Side-chain requirements for a nanobody against a plasmid stabilization protein

The target is a plasmid stabilization system protein from the Terrabacteria group. The site considered here joins a strand near its N-terminus to a neighbouring helical surface, and it mixes charged, polar and nonpolar side chains.

Target sequence: MTFQVEITPIAEAQIEQAYRWYRERNPEFADRWFRGLMNTIATLQEKPQRCALAVEHEIFPEEVRQLLYGKAKNVYRVLFAIRDDTVYVLYVRHSSQAPLTLNDVEELRGGI

The binder is a 120-residue nanobody, numbered sequentially rather than by an antibody convention.

Starting sequence: EVQLVESGGGLVQAGGSLRLSCAASGFTISGANVYWYRQAPGKEREWVAAIYWDDGTEYADSVKGRFTISRDNSKNTVYLQMNSLKPEDTAVYYCNVLRKRRGGSRRFYWGQGTQVTVSS

A model of the two together, with the target as the first chain:
């Protein structure tokens, strides 16, 4: 089964924040990082259930899975849910950030 | 509605050439990032080439020097010129864009693909 893949406004904002941080330091790397991230997210069109549940999956009312992107100190967790025929990328967080809590989720949703 | 239609695939002998087309409708290809991917049977879909909003291009190492991506804005079409084809290039080739939906989210749009078969 081939899935539709969508990026939510919250995830988009998180991607933009990371991109701006890289852009200020190394624009060429920032562009490559962004392109690689988009390519990796696009692979969720095929067999998204291959990805493990996120470490904080229990705080969500649905299964939330993670896809890792990057190397060494630049590893990101792409958190997504599968809903019918669509994968929704919900959050994109650096691997050094603590797992999401219910309070974090409420603050992120309220800030939109 | 955003749509992509790939064409130009076929059977070709190793060392041969093909040009694939990705015709877009529902948006203007000018200023868009457009990507080519391929998928061999039993394998994961892999990125092949990209043309960016500024006409910059990028290629996977496996195709560098053999494939060329280009854009024709008058035809709203992106091309993939494939030269010096090898049996390992055999795959279904897809083009792809990321575009905003009504409602704020962004969605990846894929064409249905075009088969490329390279015989040894």
């Amino acid at each position: 089964m081939t899935f539709q893949v969508e990026i939510t406004p919250i995830a988009e904002a998180q991607i933009e924040q990371a991109y701006r941080w890289y852009r200020e330091r190394n624009p060429e790397f920032a562009d490559r990082w962004f392109r690689g991230l988009m390519n990796t997210i696009a692979t969720l069109q095929e067999k998204p259930q291959r990805c493990a549940l996120a470490v904080e999956h229990e705080i969500f009312p649905e299964e939330v899975r993670q896809l890792l992107y990057g190397k060494a100190k630049n590893v990101y967790r792409v958190l997504f849910a599968i809903r019918d025929d669509t994968v929704y990328v919900l959050y994109v967080r650096h691997s050094s950030q603590a797992p999401l809590t219910l309070n974090d989720v409420e603050e992120l949703r309220g800030g939109i | 509605e955003v749509q992509l239609v790939e064409s130009g695939g076929g059977l070709v002998q190793a060392g041969g050439s093909l040009r694939l087309s990705c015709a877009a409708s529902g948006f203007t290809i000018s200023g868009a990032n457009v990507y080519w991917y391929r998928q061999a049977p039993g394998k994961e879909r892999e990125w092949v080439a990209a043309i960016y909003w500024d006409d910059g291009t990028e290629y996977a190492d496996s195709v560098k020097g053999r494939f060329t991506i280009s854009r024709d804005n008058s035809k709203n079409t992106v091309y993939l010129q494939m030269n010096s084809l090898k049996p390992e290039d055999t795959a279904v080739y897809y083009c792809n864009v990321l575009r905003k939906r009504r409602g704020g989210s962004r969605r990846f749009y894929w064409g249905q693909g075009t088969q490329v078969t390279v015989s040894s």

All structures and outcomes described here are computed predictions, and none has been checked by experiment. In the starting model, CDR3 runs along the target strand, while CDR2 and several framework residues meet the helical surface. Each mutant is made from, and compared with, the best design so far, called the working design.

Y52F/E58D alters two CDR2 residues that engage target R35, Y52 through packing and a hydrogen bond and E58 through a salt bridge. With the working design as the baseline, the pair lowers predicted affinity and is dropped. No reliable pose emerges. Removing the hydroxyl and shortening the acid could each loosen the hold on R35.

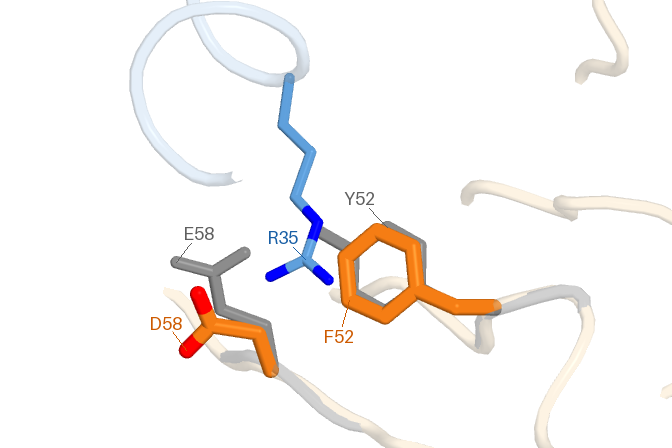
Y52F/E58D is laid onto the earlier pose near target R35, with old side chains in gray, new ones in orange and target residues in blue. These views use one predicted model apiece and draw its polar contacts as dashes; the discussion ignores those that don't recur across predictions.

R107K/F108H lies in CDR3. R107 rests against target Q4 and E6 and pairs with the latter's charge, while F108 makes a backbone hydrogen bond to target V5 and contacts V5, I7, M38, I41 and A42. The mutant is predicted to be affinity-reducing and is set aside. Its placement is uncertain, but a polar imidazole plausibly suits that nonpolar patch less well than a phenyl ring.

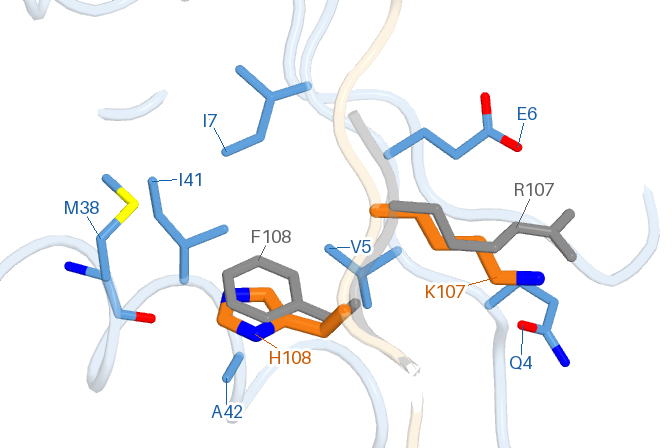
R107K/F108H is overlaid on the earlier pose, with target Q4 to I7, M38, I41 and A42.

E58L/S105R replaces the acid paired with target R35 and a serine hydrogen-bonded to target E6. Placed in the working design, these mutations shift modelled binding unfavorably and are not kept. Without a dependable structure, the loss of either polar contact and the bulk of arginine all remain possible causes.

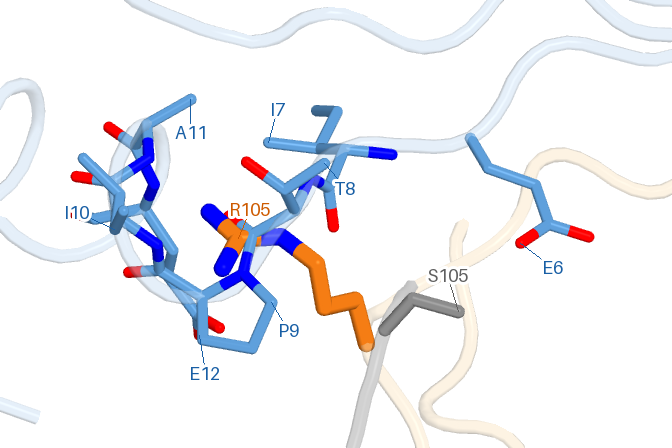
S105R is set onto the earlier pose beside target residues E6 to E12.

G56I/R101T changes a CDR2 glycine with no lasting target contact and a CDR3 arginine salt-bridged to target E6. The pair seems to help predicted binding, and the mutant becomes the working design. I56 only grazes target R35, and T101 has no stable partner. Elsewhere, binder W53 meets target D31, S105 meets target T8, and L98 moves from target I7 to M38, while E58 loses its salt bridge and R107 its packing against E6. The gain may come from this wider resettling, since the mutated residues' own contacts do not explain it.

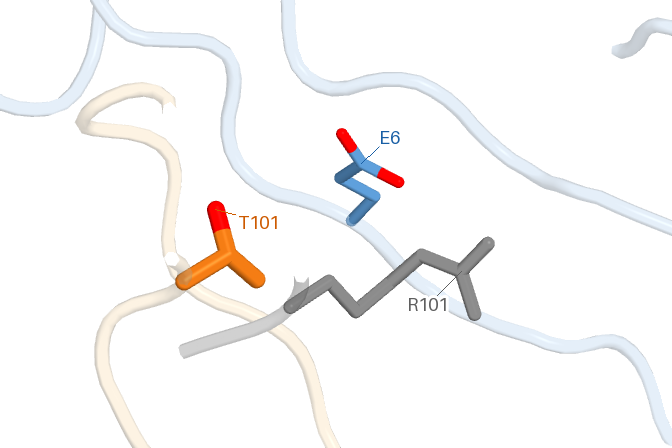
R101T is shown with target E6.

N33Y/F108N enlarges a CDR1 residue that brushes target F34 and replaces the ring now lying against target V5 and A42. The computed verdict is strongly detrimental, and the mutant is discarded. No pose can be trusted, although a small amide at 108 would probably leave the nonpolar patch poorly covered, and Y33 may add its own cost.

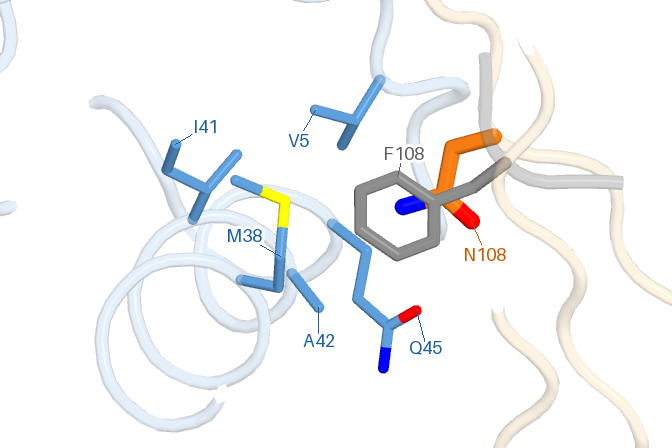
F108N appears among target V5, M38, I41, A42 and Q45.

L98P/G104L affects a CDR3 leucine resting on target M38 and a glycine in faint contact with target P9 and E12. In its presence, predicted binding appears greatly diminished, so the working design stands. The complex is not confidently modelled. Proline restricts the backbone and losing glycine removes flexibility, so either could distort the loop.

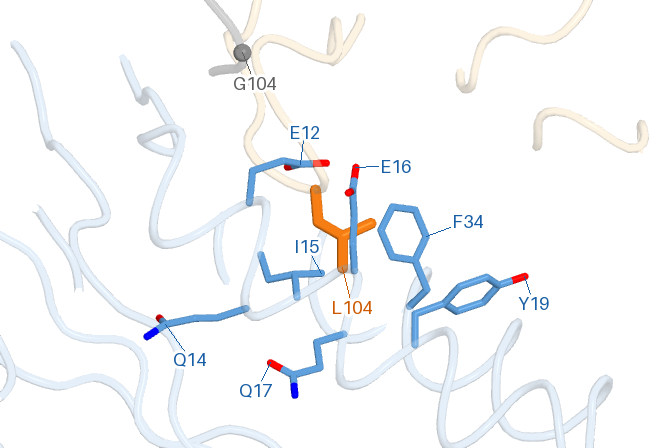
G104L is superimposed on the earlier pose, with target residues including E12, I15, E16, Y19 and F34.

N33F/K100L replaces the asparagine at the edge of target F34 and a CDR3 lysine that contacts target E12 and forms a salt bridge with E16. Relative to the working design, it raises predicted affinity, and both mutations are carried forward. F33 lies against target F34, R35 and M38, and L100 also reaches F34. Binder Y35 and Y52 gain hydrogen bonds to target N39, while S105 leaves target T8 and P9. Burial of nonpolar helix surface probably outweighs the lost salt bridge, though the credit cannot be divided between the mutations.

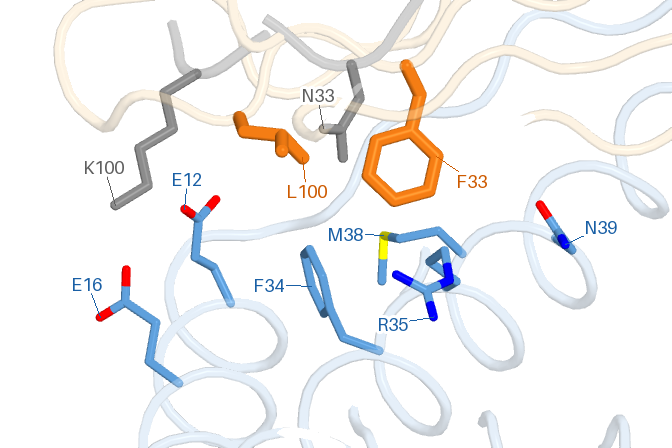
N33F/K100L is shown with target E12, E16, F34, R35, M38 and N39.

F33Y/D54Y adds a hydroxyl to the ring covering target F34, R35 and M38, and removes a CDR2 aspartate that pairs with R35 while sitting near the like-charged target D31. It is predicted to be sharply affinity-reducing and is rejected. No convincing pose is available. Burying the hydroxyl or losing the salt bridge may cost more than relief from repulsion returns.

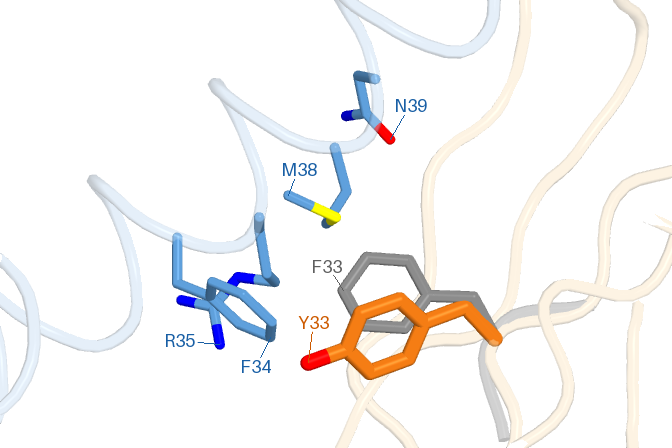
F33Y is laid onto the earlier pose against target F34, R35, M38 and N39.

E58D, now on its own, shortens a side chain that by this stage only skims target N39. It leaves modelled binding about where it was, and E58 is retained. D58 makes no persistent contact, and binder I56 settles against target R35. The result fits a position that has become peripheral.

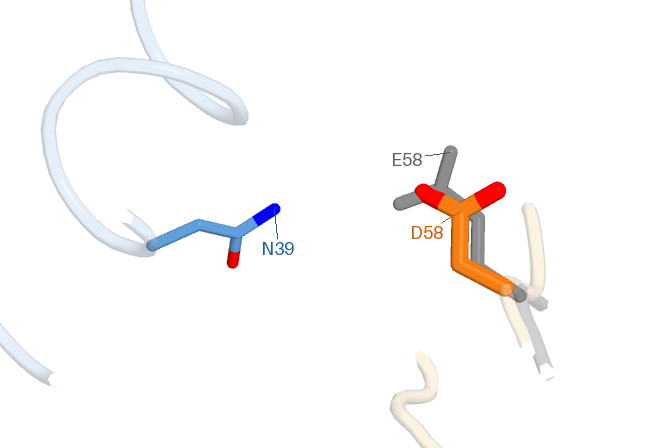
E58D is shown beside target N39.

L98Q/F108I changes the leucine on target M38 and the phenylalanine on target V5, I41, A42 and Q45. The prediction is highly detrimental, and neither mutation is kept. The binding geometry is unresolved, but glutamine brings polarity to a nonpolar contact, and β-branched isoleucine is unlikely to reproduce the fit of a flat ring.

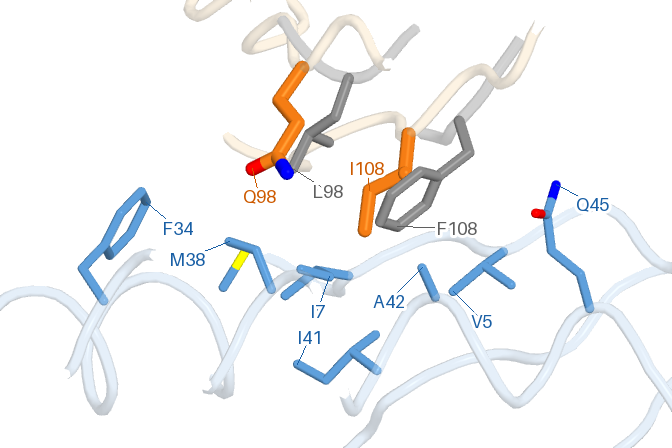
L98Q/F108I appears with target V5, I7, F34, M38, I41, A42 and Q45.

R107I removes the charge from a residue lying against target E6. With this mutation, computed binding appears enhanced, and it enters the working design. I107 still contacts E6, binder I56 gains packing against target R35, and L100 shifts from target F34 to E12. A positive charge at 107 thus seems dispensable, and isoleucine may suit the extended backbone beside the target strand.

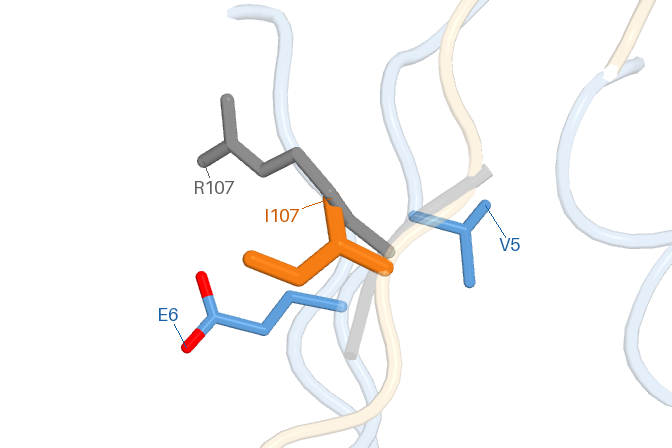
R107I is shown next to target V5 and E6.

N96L/F108Y replaces a CDR3 asparagine hydrogen-bonded to target Q45 and adds a hydroxyl to the ring seated on target V5, I41, A42 and Q45. Against the working design, it lowers predicted affinity substantially and is dropped. The model offers no firm placement. The lost hydrogen bond, a hydroxyl crowded into nonpolar surroundings, or both could be responsible.

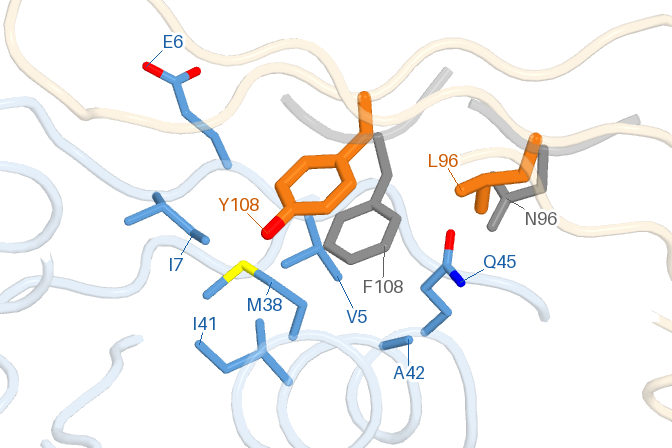
N96L/F108Y is overlaid on the earlier pose, with target V5 to I7, M38, I41, A42 and Q45.

R99H/I107R changes a CDR3 arginine with no regular target partner and restores arginine in place of the isoleucine touching target E6. The pair is predicted to be roughly affinity-neutral and is not adopted. H99 also lacks a partner, while R107 forms a salt bridge with E6. Binder L100 gains contacts with target I7, F34 and M38, and S105 loses its packing against E6. These changes may offset one another, but they do not clearly explain why undoing R107I costs so little here.

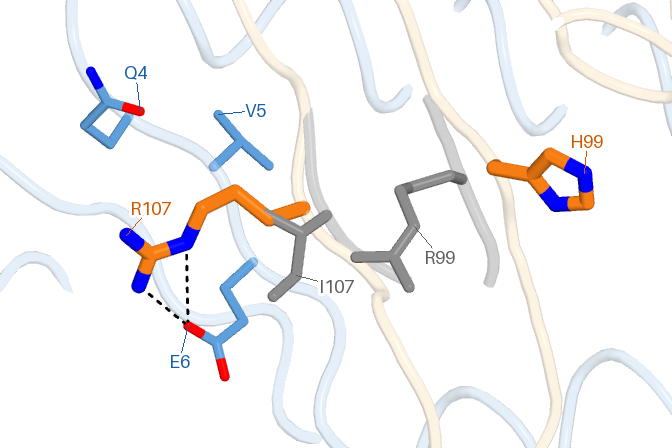
R99H/I107R is shown with target Q4, V5 and E6.

T101R/I107Q returns arginine to a position where threonine has no consistent contact, and puts glutamine in place of the isoleucine against target E6. It shifts predicted binding favorably and becomes the working design. R101 recovers its salt bridge to E6, and Q107 maintains the packing. The restored charge pair is a plausible cause, although it is not isolated, and it suggests that the earlier G56I/R101T gain need not have come from threonine.

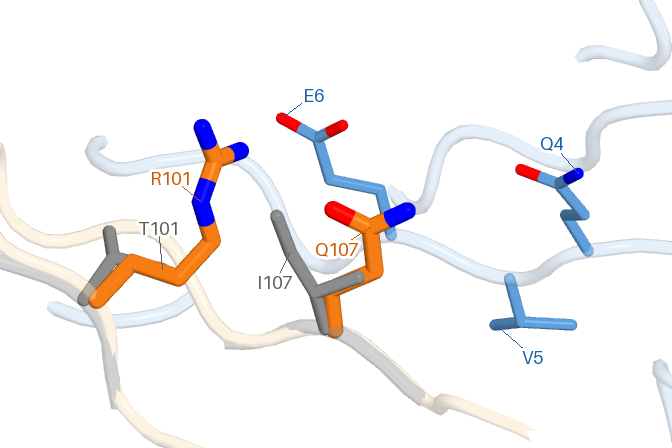
T101R/I107Q appears alongside target Q4, V5 and E6.

Y35F/N96D alters two hydrogen-bonding residues, Y35 of CDR1 with target N39 and N96 with target Q45. The pair seems to hurt modelled binding badly and is discarded. No reliable pose results. Phenylalanine lacks the hydroxyl, and aspartate exchanges a hydrogen-bond donor for a charge, so both links to the target amides are probably compromised.

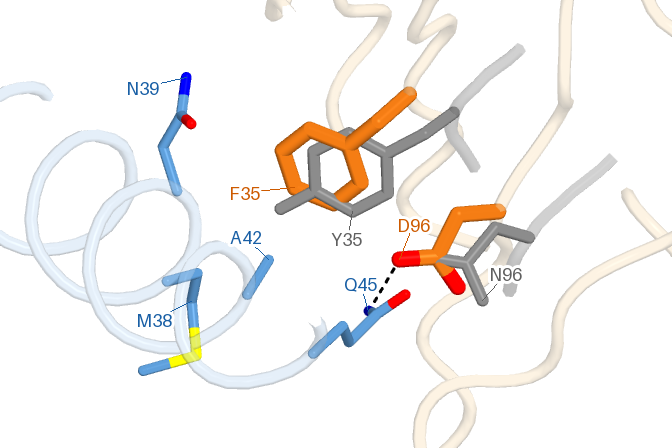
Y35F/N96D is shown with target M38, N39, A42 and Q45.

Y52H/D54L replaces the tyrosine that lies against target R35 and N39 and hydrogen-bonds to N39, along with the aspartate paired with R35 near target D31. The computed verdict is severely detrimental, and the working design is unchanged. H52 contacts and hydrogen-bonds to R35 but no longer reaches N39, and L54 merely brushes D31. Binder W53 loses R35 as F33 gains it, and framework E44 and R45 pick up packing against target K47 and T2, respectively. These additions apparently cannot replace the lost salt bridge and N39 contacts.

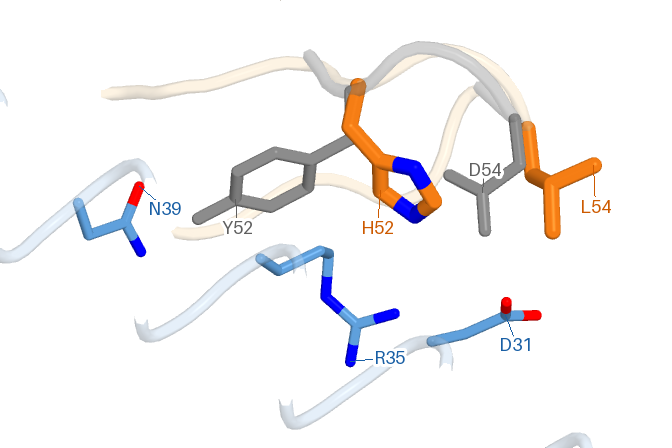
Y52H/D54L appears with target D31, R35 and N39.

F33N/L100Y removes the ring on target F34 and M38 and enlarges the leucine beside target E12. In its presence, predicted binding appears much diminished, and it is not kept. The pose is uncertain. Asparagine presumably gives up nonpolar contact with the helix, and tyrosine may be too bulky at 100.

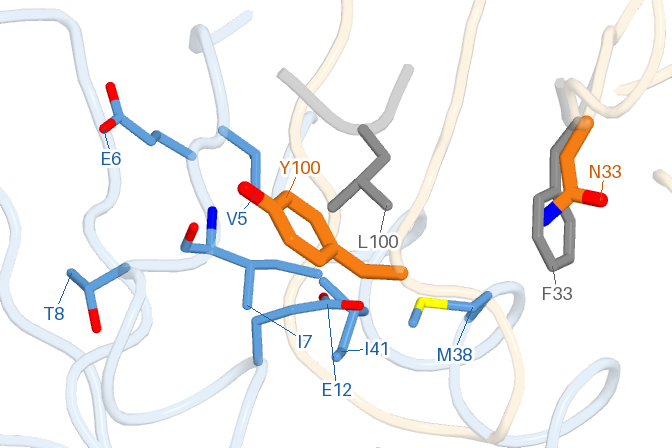
F33N/L100Y is set onto the earlier pose, with target V5 to T8, E12, M38 and I41.

F108L changes only the residue that bonds to the backbone of target V5 and rests on V5, I41, A42 and Q45. With the working design as the baseline, it greatly lowers predicted affinity and is rejected. L108 preserves the backbone bond and the contacts with V5, A42 and Q45, but loses I41. Hydrophobicity alone therefore seems insufficient, and the reach and shape of the ring probably matter.

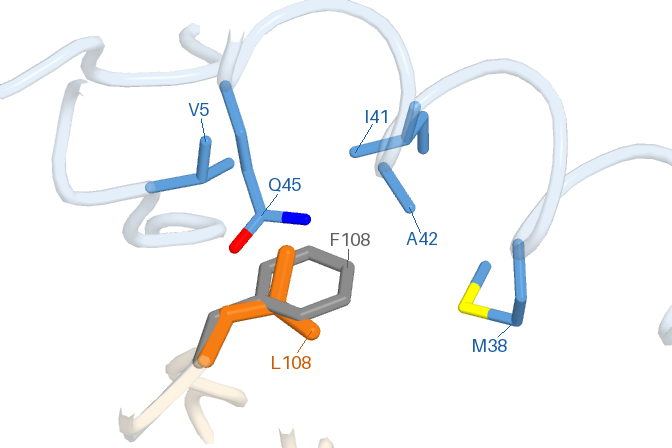
F108L is shown among target V5, M38, I41, A42 and Q45.

The best design overall is the one produced by T101R/I107Q. It differs from the start by N33F/G56I/K100L/R107Q, since position 101 has returned to arginine. It is predicted to bind far better than the starting nanobody, and its interface is modelled with confidence.

Final sequence: EVQLVESGGGLVQAGGSLRLSCAASGFTISGAFVYWYRQAPGKEREWVAAIYWDDITEYADSVKGRFTISRDNSKNTVYLQMNSLKPEDTAVYYCNVLRLRRGGSRQFYWGQGTQVTVSS

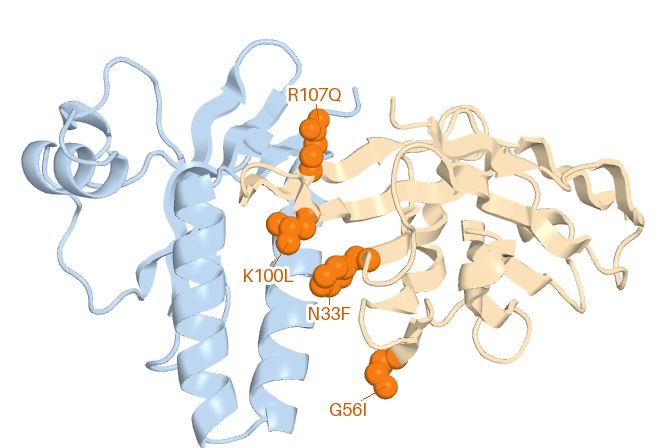
The whole final complex is shown with the target in pale blue, the binder in pale orange and the side chains that differ from the start as orange spheres.

The predictions favor a binder whose CDR3 pairs with the target strand, through backbone hydrogen bonds from R106 to target I7 and from F108 to target V5. Phenylalanine at 108 is the clearest side-chain preference, because leucine alone is very costly and every double mutant that replaces it also fares worse. The target acids E6 and E12 are met by binder R101 and R106. Position 107 can be uncharged, and positions 58 and 99 appear to contribute little in the later designs.

On the helical surface, the predictions favor nonpolar cover for target F34 and M38 from binder F33, W53 and L98, with L100 and I56 nearby. Polar partners surround this patch: binder Y35 and Y52 for target N39, N96 and W110 for target Q45, and D54 for target R35. Most of these preferences rest on paired mutations or modelled contacts and are correspondingly less certain. On that evidence, the changes to avoid are polar groups at 33, 98 or 108, even a tyrosine hydroxyl on either ring, removal of the partners of target R35, N39 and Q45, and substitutions likely to strain the CDR3 backbone.